# Nanobody design against an Azospirillum surface antigen domain, edit by edit

The target is a surface antigen domain-containing protein from Azospirillum.

Target sequence: MRTLLSLALATICAAQLFATNPAQAQFGLFLRNRGDLQFTDEDWQLFRDAVIKTLEEPNAGNRTEWQNPKTNMHGDVFVENTLQIEGAPCARLRARIVRTEENIRRLTFCRDAGGRWAIAPD

Starting nanobody sequence: QVQLVESGGGLVQAGGSLRLSCAASGFTLSNTYSHWYRQAPGKEREWVAAINPDDGSTHYADSVKGRFTISRDNAKNTVYLQMNSLKPEDTAVYYCNVLKEEFYGFWVSYWGQGTQVTVSA

Here is the predicted structure of the unmutated complex.
């Protein structure tokens, strides 16, 4: 426990000095360890595709629903707001993920100079 | 783990040249989108140049076209910014930025600490 906390503090390194690492670390653990949400590979692909589709028109209020009838996993991705971070256009998303219980996750994505959306600190 | 280290900044007179380096460790740059950004005092960070992973195509902000060149040396796992015909308005902290695909198909943005470039009149 404390070793992991120390490593998390150590990841506040030169590469991420003005970006908040906690939001990316938390999202990375969520994405890497899909077991706490019990995502199958297909569930994950449906969720990922909903995020990408939502970001194609990243206007506040835009929503993309997704569902996997095989697993009964479902949810939506919703644009809560847009903002500019260091001149880059960004969208703050709320992901609602449901099978038996509702789970809410929030993610911020920013568009790079080439038009790609990348996870950014919140 | 992923680490980006910029170097090559310094003080130079207008009309001079500098070459910045961004050395990567913990991953291979050839599979990433690499960028240079800069931030002058009191201003927002602005994009300067990009090099793509596949065809190595390059793109530049209008303010630096014809003066700056981005390149990548895959053997050294390093991205460069050759800056020629420098002007005082090029004075800024220059940041290396890399987009790496992680987490089953999401882009993650990594930044270096930056290197100071100062161009005196």
């Amino acid at each position: 426990m404390r070793t992991l906390l120390s490593l998390a503090l150590a990841t506040i390194c030169a590469a991420q000095l003005f970006a908040t690492n906690p939001a990316q670390a938390q999202f990375g653990l969520f994405l890497r360890n899909r077991g706490d949400l019990q995502f199958t590979d297909e569930d994950w692909q449906l969720f990922r595709d909903a995020v990408i589709k939502t970001l194609e028109e990243p206007n506040a209020g835009n929503r993309t629903e997704w569902q996997n009838p095989k697993t009964n996993m479902h949810g939506d991705v919703f644009v809560e707001n847009t903002l500019q971070i260091e001149g880059a256009p960004c969208a703050r998303l709320r992901a609602r993920i449901v099978r038996t219980e509702e789970n809410i996750r929030r993610l911020t994505f920013c568009r790079d100079a080439g038009g790609r959306w990348a996870i950014a600190p919140d | 783990q992923v680490q980006l280290v910029e170097s090559g900044g310094g003080l130079v007179q207008a009309g001079g040249s500098l070459r910045l380096s961004c050395a990567a460790s913990g991953f291979t740059l050839s599979n990433t989108y690499s960028h240079w950004y800069r931030q002058a005092p009191g201003k927002e960070r602005e994009w300067v140049a990009a090099i793509n992973p596949d065809d190595g195509s390059t793109h530049y902000a209008d303010s630096v076209k014809g003066r700056f060149t981005i390149s990548r040396d895959n053997a050294k796992n390093t991205v460069y910014l050759q800056m020629n015909s420098l002007k005082p308005e090029d004075t800024a902290v220059y940041y290396c930025n890399v987009l790496k695909e992680e987490f089953y198909g999401f882009w993650v943005s990594y930044w270096g600490q930056g290197t100071q470039v100062t161009v005196s009149a």

Every structure here is a computed model, and every stated effect on binding comes from computation, not from an experiment.

## F103W, F106L and Y110L

Owing to F103W, F106L and Y110L together, the complex is predicted to weaken, so the starting design remains the running best. All three positions lie in CDR3. In the running best, the binder's F103 rests against the target's L31, while F106 is buried among W44, R48, V51, F109 and I119. Y110 has no steady contact. With the edits, the model finds no placement it can trust. Leucine is greasy but not aromatic, so it may fill the F106 pocket less well, though the three changes cannot be separated.

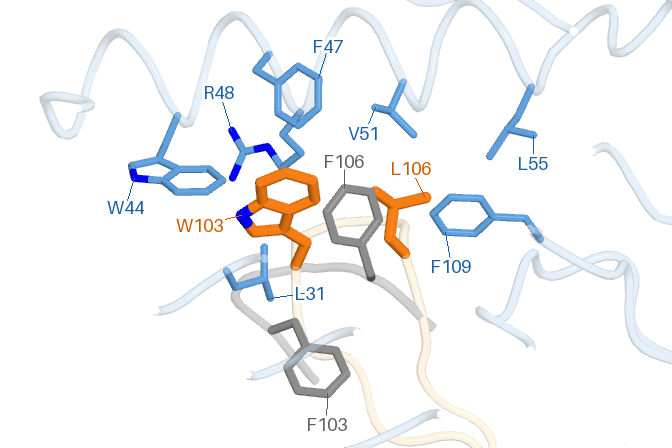
F103W and F106L in close-up, old side chains gray, new ones orange, and target residues blue, including L31, W44, R48 and F109. These views use one predicted model apiece and draw its polar contacts as dashes; the text goes by what most predictions agree on, which may be fewer bonds.

## Y33R, G105N and S109A

Binding to the target is examined for the variant carrying Y33R, G105N and S109A, and the predicted result is a large loss relative to the running best, which stays in place. Y33, in CDR1, lies against the target's R116. In CDR3, G105 only grazes R48, and S109 makes slight contact with A118 and I119. The modelled interface becomes unreliable. One plausible factor is that R33 would bring a positive charge toward the positive R116, but the edits came as a group and none can be blamed alone.

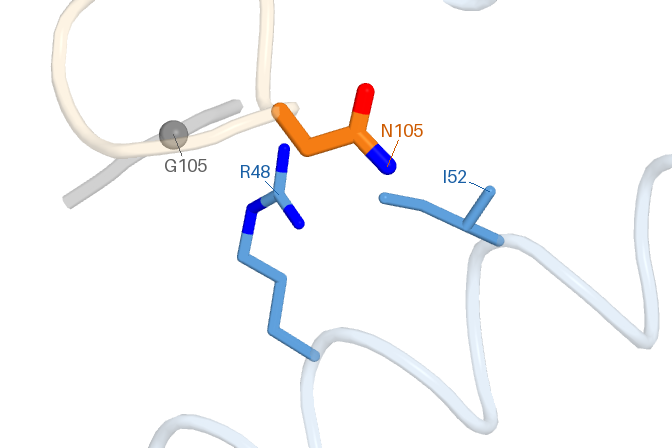
G105N in close-up near the target's R48 and I52, with the variant laid onto the earlier pose.

## Y104D

When Y104D is modeled, the complex with the target is strongly destabilized, and the running best is kept. Y104 sits in CDR3, where its ring stacks against the target's W44 and its backbone hydrogen-bonds to the same residue. The variant yields no dependable set of contacts. Aspartate is small, charged and without a ring, so it is probably a poor partner for the broad aromatic surface of W44.

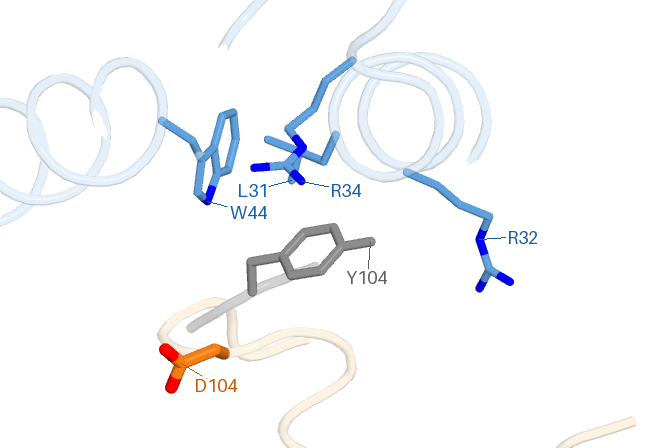
Y104D in close-up near the target's W44, L31, R32 and R34, with the variant laid onto the earlier pose.

## F106L, S109V and Y110L

Mutant F106L, S109V and Y110L; target binding is predicted to be greatly diminished, and the running best does not change. F106 again gives up its place among W44, R48, V51, F109 and I119. S109 has only light contact with A118 and I119, and Y110 has none that is steady. The model cannot settle the new interface. The loss of an aromatic ring at 106 may contribute, but this combination does not isolate it.

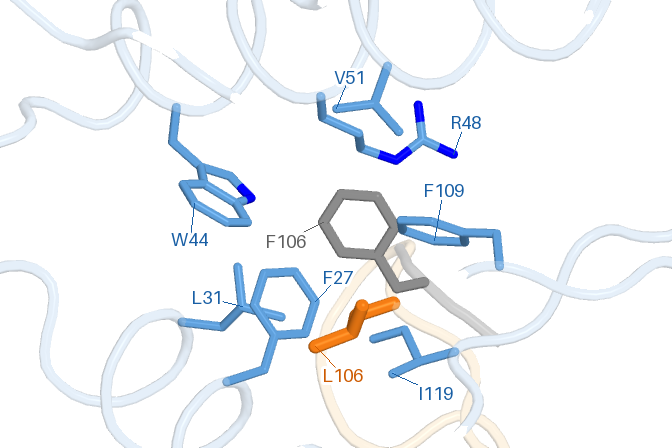
F106L in close-up among the target's F27, L31, W44, R48, V51, F109 and I119, with the variant laid onto the earlier pose.

## Y104G

The complex formed by the target and the binder bearing Y104G is likely much looser than with the running best, which carries on unchanged. As before, Y104 offers its ring to the target's W44 and a backbone hydrogen bond to that residue. Glycine still has a backbone, but no side chain to cover W44, and this probably costs the loop an anchor. No contact in the variant's model can be relied on.

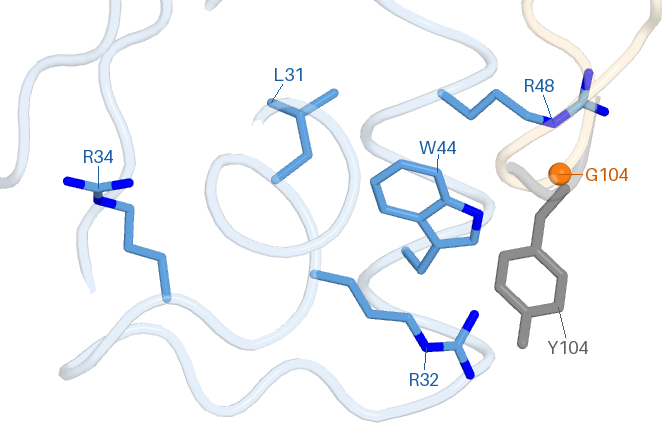
Y104G in close-up near the target's W44, R48, L31, R32 and R34.

## N52D, Y104H and W107R

Taken together, N52D, Y104H and W107R appear to favor binding in the prediction, and this variant becomes the running best. N52, in CDR2, has no steady target contact before or after. In CDR3, H104 still lies against the target's W44, while its backbone hydrogen bond moves from W44 to R48. R107 keeps what W107 had: contact with R116 and A118, and a backbone-to-backbone hydrogen bond with I119. The binder also shifts its pose. Histidine is smaller than tyrosine yet still aromatic, which may let it stay on W44, but the gain belongs to the set.

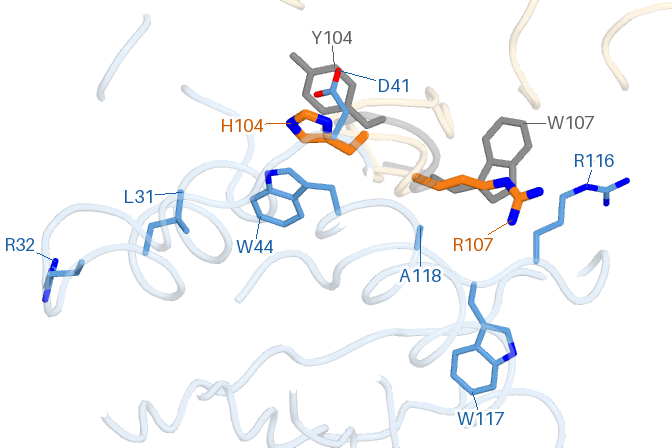
Y104H and W107R in close-up near the target's D41, W44, R116, W117 and A118, among others.

## F103G, H104F and R107W

Owing to F103G, H104F and R107W, the complex is predicted to weaken severely, so the running best stands. In the shifted pose, the binder's F103 rests on the target's F27, H104 covers W44 and hydrogen-bonds to R48 through its backbone, and R107 lies along R116 and A118. The edited loop has no trustworthy placement. Glycine at 103 removes the side chain that met F27, a likely cost, although the other two edits may matter as much.

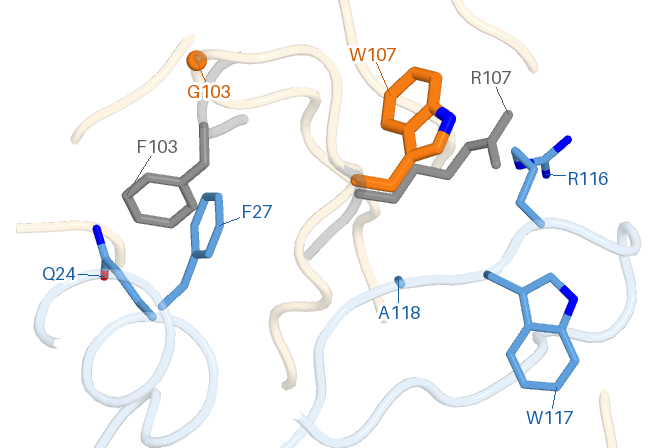
F103G and R107W in close-up near the target's Q24, F27, R116, W117 and A118.

## R107E

Binding to the target is examined for the R107E variant, and the predicted result is a large loss relative to the running best, which is retained. R107 packs against the target's R116 and A118 and shares a backbone-to-backbone hydrogen bond with I119. Glutamate might be expected to suit the positive R116, yet the model finds no convincing interface. The contacts do not explain why, but they do warn against choosing this residue by charge pairing alone.

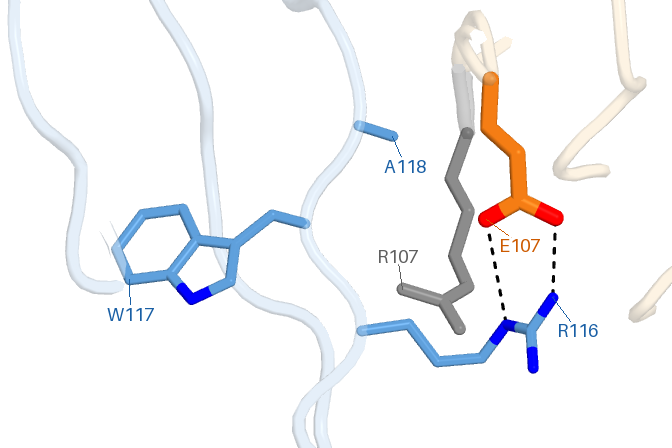
R107E in close-up near the target's R116, W117 and A118.

## D55G

When D55G is modeled, the complex with the target is stabilized, and this variant becomes the running best. The residue sits in CDR2 and has no steady target contact either before or after the edit. The new contacts appear in CDR3 instead: F103 now reaches the target's W44, H104 reaches D41, and F106 reaches F27. Removing a charged side chain may act indirectly, but the contacts do not show how a change in CDR2 leads to those in CDR3.

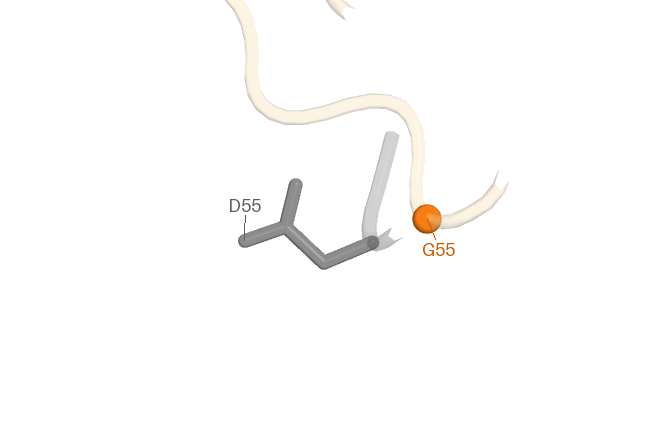
D55G in close-up, with no target residue near enough to be drawn.

## E102S, F106S and Y110E

Mutant E102S, F106S and Y110E; target binding is predicted to be greatly diminished, leaving the running best as it was. All three residues are in CDR3. E102 only skims the target's Q24 and F27, Y110 now packs on N21 and Q24, and F106 is surrounded by F27, W44, F47, R48, F109 and I119. The variant's interface cannot be modeled with confidence. Serine is small and polar, so it probably leaves the greasy pocket around 106 poorly filled, though the other edits may add to the loss.

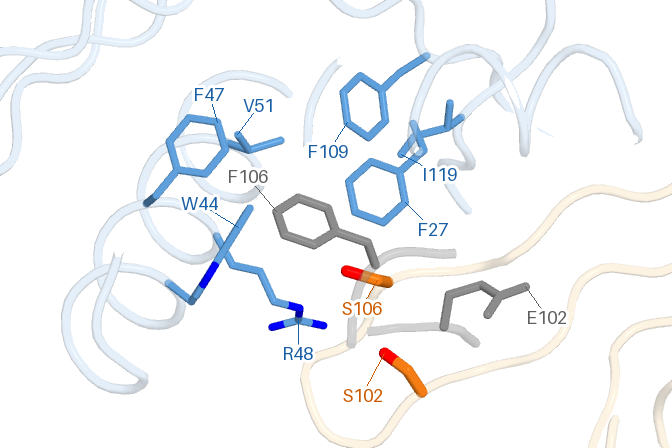
E102S and F106S in close-up, with the target's F27, W44, F47, R48 and F109 among those drawn and the variant laid onto the earlier pose.

## F103Y, G105R and F106R

The complex formed by the target and the binder bearing F103Y, G105R and F106R is likely far looser than with the running best, which remains the reference. F103 packs on the target's F27, L31 and W44, G105 gives a backbone hydrogen bond to R48, and F106 fills its largely aromatic pocket. None of these contacts can be confirmed in the variant. Two added arginines bring positive charge close to the target's R48, a likely source of repulsion, but the separate effects are unknown.

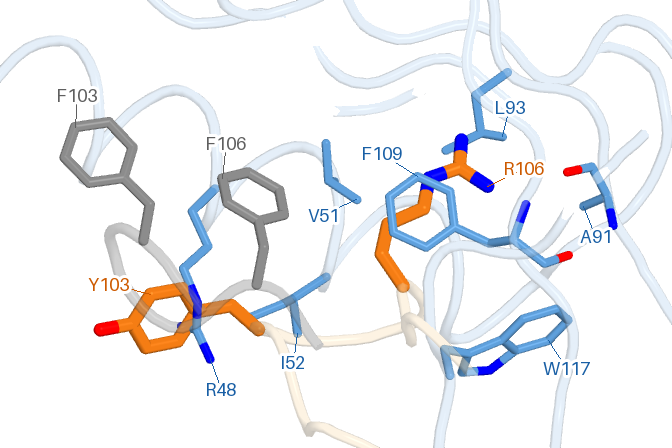
F103Y and F106R in close-up near the target's R48, V51, I52, F109 and W117, among others, with the variant laid onto the earlier pose.

## F106A

Taken on its own, F106A appears to disfavor binding strongly in the prediction, and the running best is kept. This edit tests the position alone. F106 touches the target's F27, W44, F47, R48, F109 and I119, and alanine retains only a stub of that side chain. The likely reason for the loss is the missing bulk and aromatic surface, since the model no longer finds a stable arrangement.

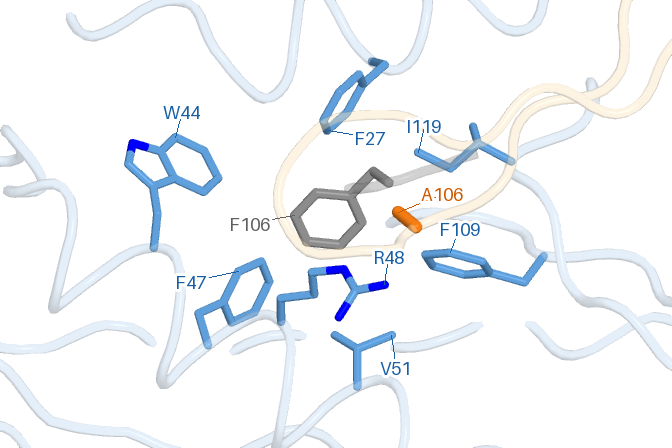
F106A in close-up among the target's F27, W44, F47, R48, V51, F109 and I119, with the variant laid onto the earlier pose.

## R107W

Owing to R107W, the complex is predicted to weaken greatly, and the running best keeps R107. This edit restores the starting residue at a position that packs on the target's R116 and A118 and bonds to I119 through its backbone. Tryptophan made the same listed contacts in the starting pose, but here the model gives no clear interface. Its bulk may not suit the shifted pose; the contacts alone do not settle the matter.

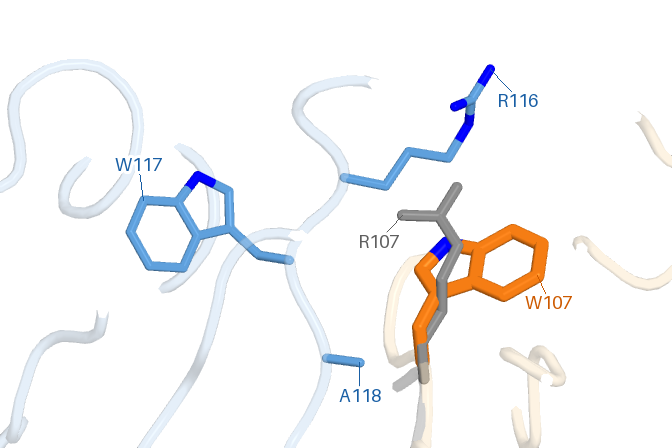
R107W in close-up near the target's R116, W117 and A118, with the variant laid onto the earlier pose.

## E102K, F103Y and Y110W

Binding to the target is examined for the variant with E102K, F103Y and Y110W, and the predicted result is a large loss relative to the running best, which is unchanged. F103 packs on the target's F27, L31 and W44, Y110 on N21 and Q24, and E102 is at the margin near Q24 and F27. The modelled contacts dissolve into uncertainty. Tyrosine adds a polar hydroxyl where F103 meets greasy residues, a possible cost that this group of edits cannot isolate.

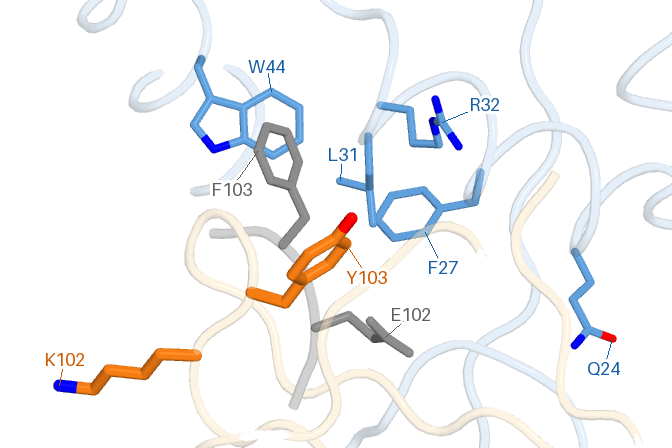
E102K and F103Y in close-up near the target's Q24, F27, L31, R32 and W44.

## Y33E

When Y33E is modeled, the complex with the target is strongly destabilized, and the running best retains Y33. This CDR1 tyrosine now both packs on the target's R116 and hydrogen-bonds to it. Glutamate could in principle attract the positive R116, but the model supports no definite pose. The loss of tyrosine's aromatic surface may outweigh any gain in charge.

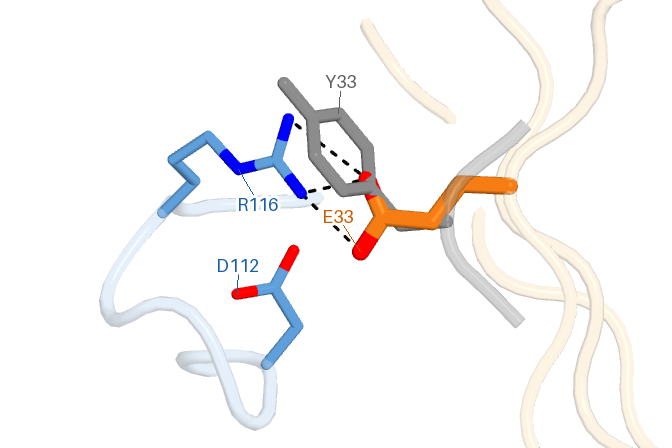
Y33E in close-up near the target's D112 and R116.

## F106L, R107W and V108I

Mutant F106L, R107W and V108I; target binding is predicted to be greatly diminished, and the running best is carried forward. These neighbors in CDR3 all touch the target: F106 in its pocket, R107 along R116 and A118, and V108 against A23, Q24 and I119. The variant has no interface that can be read with confidence. R107W alone was already predicted to be harmful in this background, so the shares of F106L and V108I remain unknown.

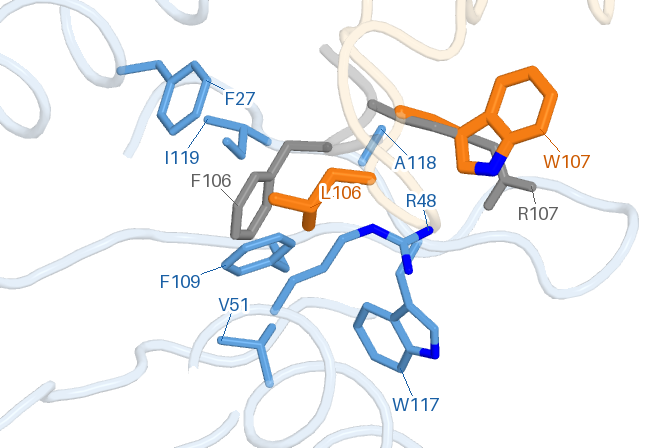
F106L and R107W in close-up near the target's F27, R48, F109, W117 and I119, among others, with the variant laid onto the earlier pose.

## H35F, L99F and R107Y

The complex formed by the target and the binder bearing H35F, L99F and R107Y is likely far looser than with the running best, which holds its place. H35, in CDR1, packs on the target's D112 and hydrogen-bonds to it. L99 touches D112 and A118, and R107 touches R116 and A118. The model cannot place the edited interface. Phenylalanine cannot replace the side-chain hydrogen bonding of histidine, a plausible part of the loss.

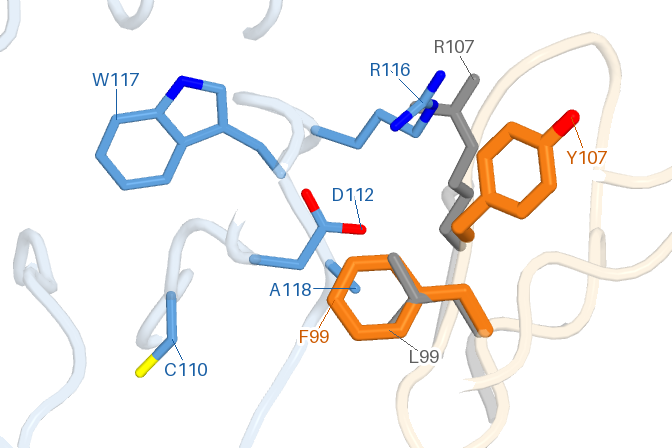
L99F and R107Y in close-up near the target's C110, D112, R116, W117 and A118, with the variant laid onto the earlier pose.

## The overall best design

The best design carries N52D, D55G, Y104H and W107R. It is predicted to bind far better than the start, with moderate confidence in its modelled interface.

Best nanobody sequence: QVQLVESGGGLVQAGGSLRLSCAASGFTLSNTYSHWYRQAPGKEREWVAAIDPDGGSTHYADSVKGRFTISRDNAKNTVYLQMNSLKPEDTAVYYCNVLKEEFHGFRVSYWGQGTQVTVSA

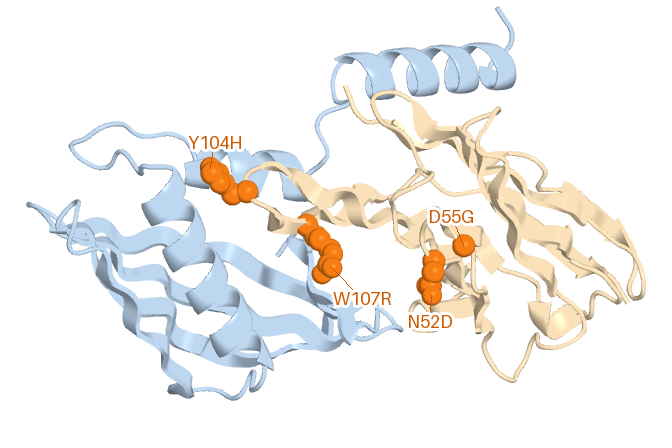
The whole complex, target pale blue and binder pale orange, with the side chains that differ from the start as orange spheres.

## What this target wants from a binder

The predictions favor a CDR3 that presses aromatic side chains into the target's greasy surface. F106 is the clearest case: alanine alone is predicted to be very costly, and leucine, serine and arginine appear only in losing combinations. Keep phenylalanine there. F103, which meets F27, L31 and W44, also looks best left as phenylalanine, though its replacements were never tested alone.

Position 104 needs a ring to cover W44. Aspartate and glycine each fail alone in the predictions, while histidine belongs to a favorable set. At 107, arginine is favored in the shifted pose, where glutamate and tryptophan each bring a large predicted loss.

In CDR1, keep Y33 against R116; glutamate alone is predicted to be harmful. H35, beside D112, is best kept for its hydrogen bond, with less certainty. Glycine at 105, which bonds to R48 through its backbone, is also a cautious choice to keep.

Avoid shrinking or charging the aromatic anchors, and do not assume that an acid near R116 will help. Finally, look beyond direct contacts: D55G is predicted to help without touching the target at all.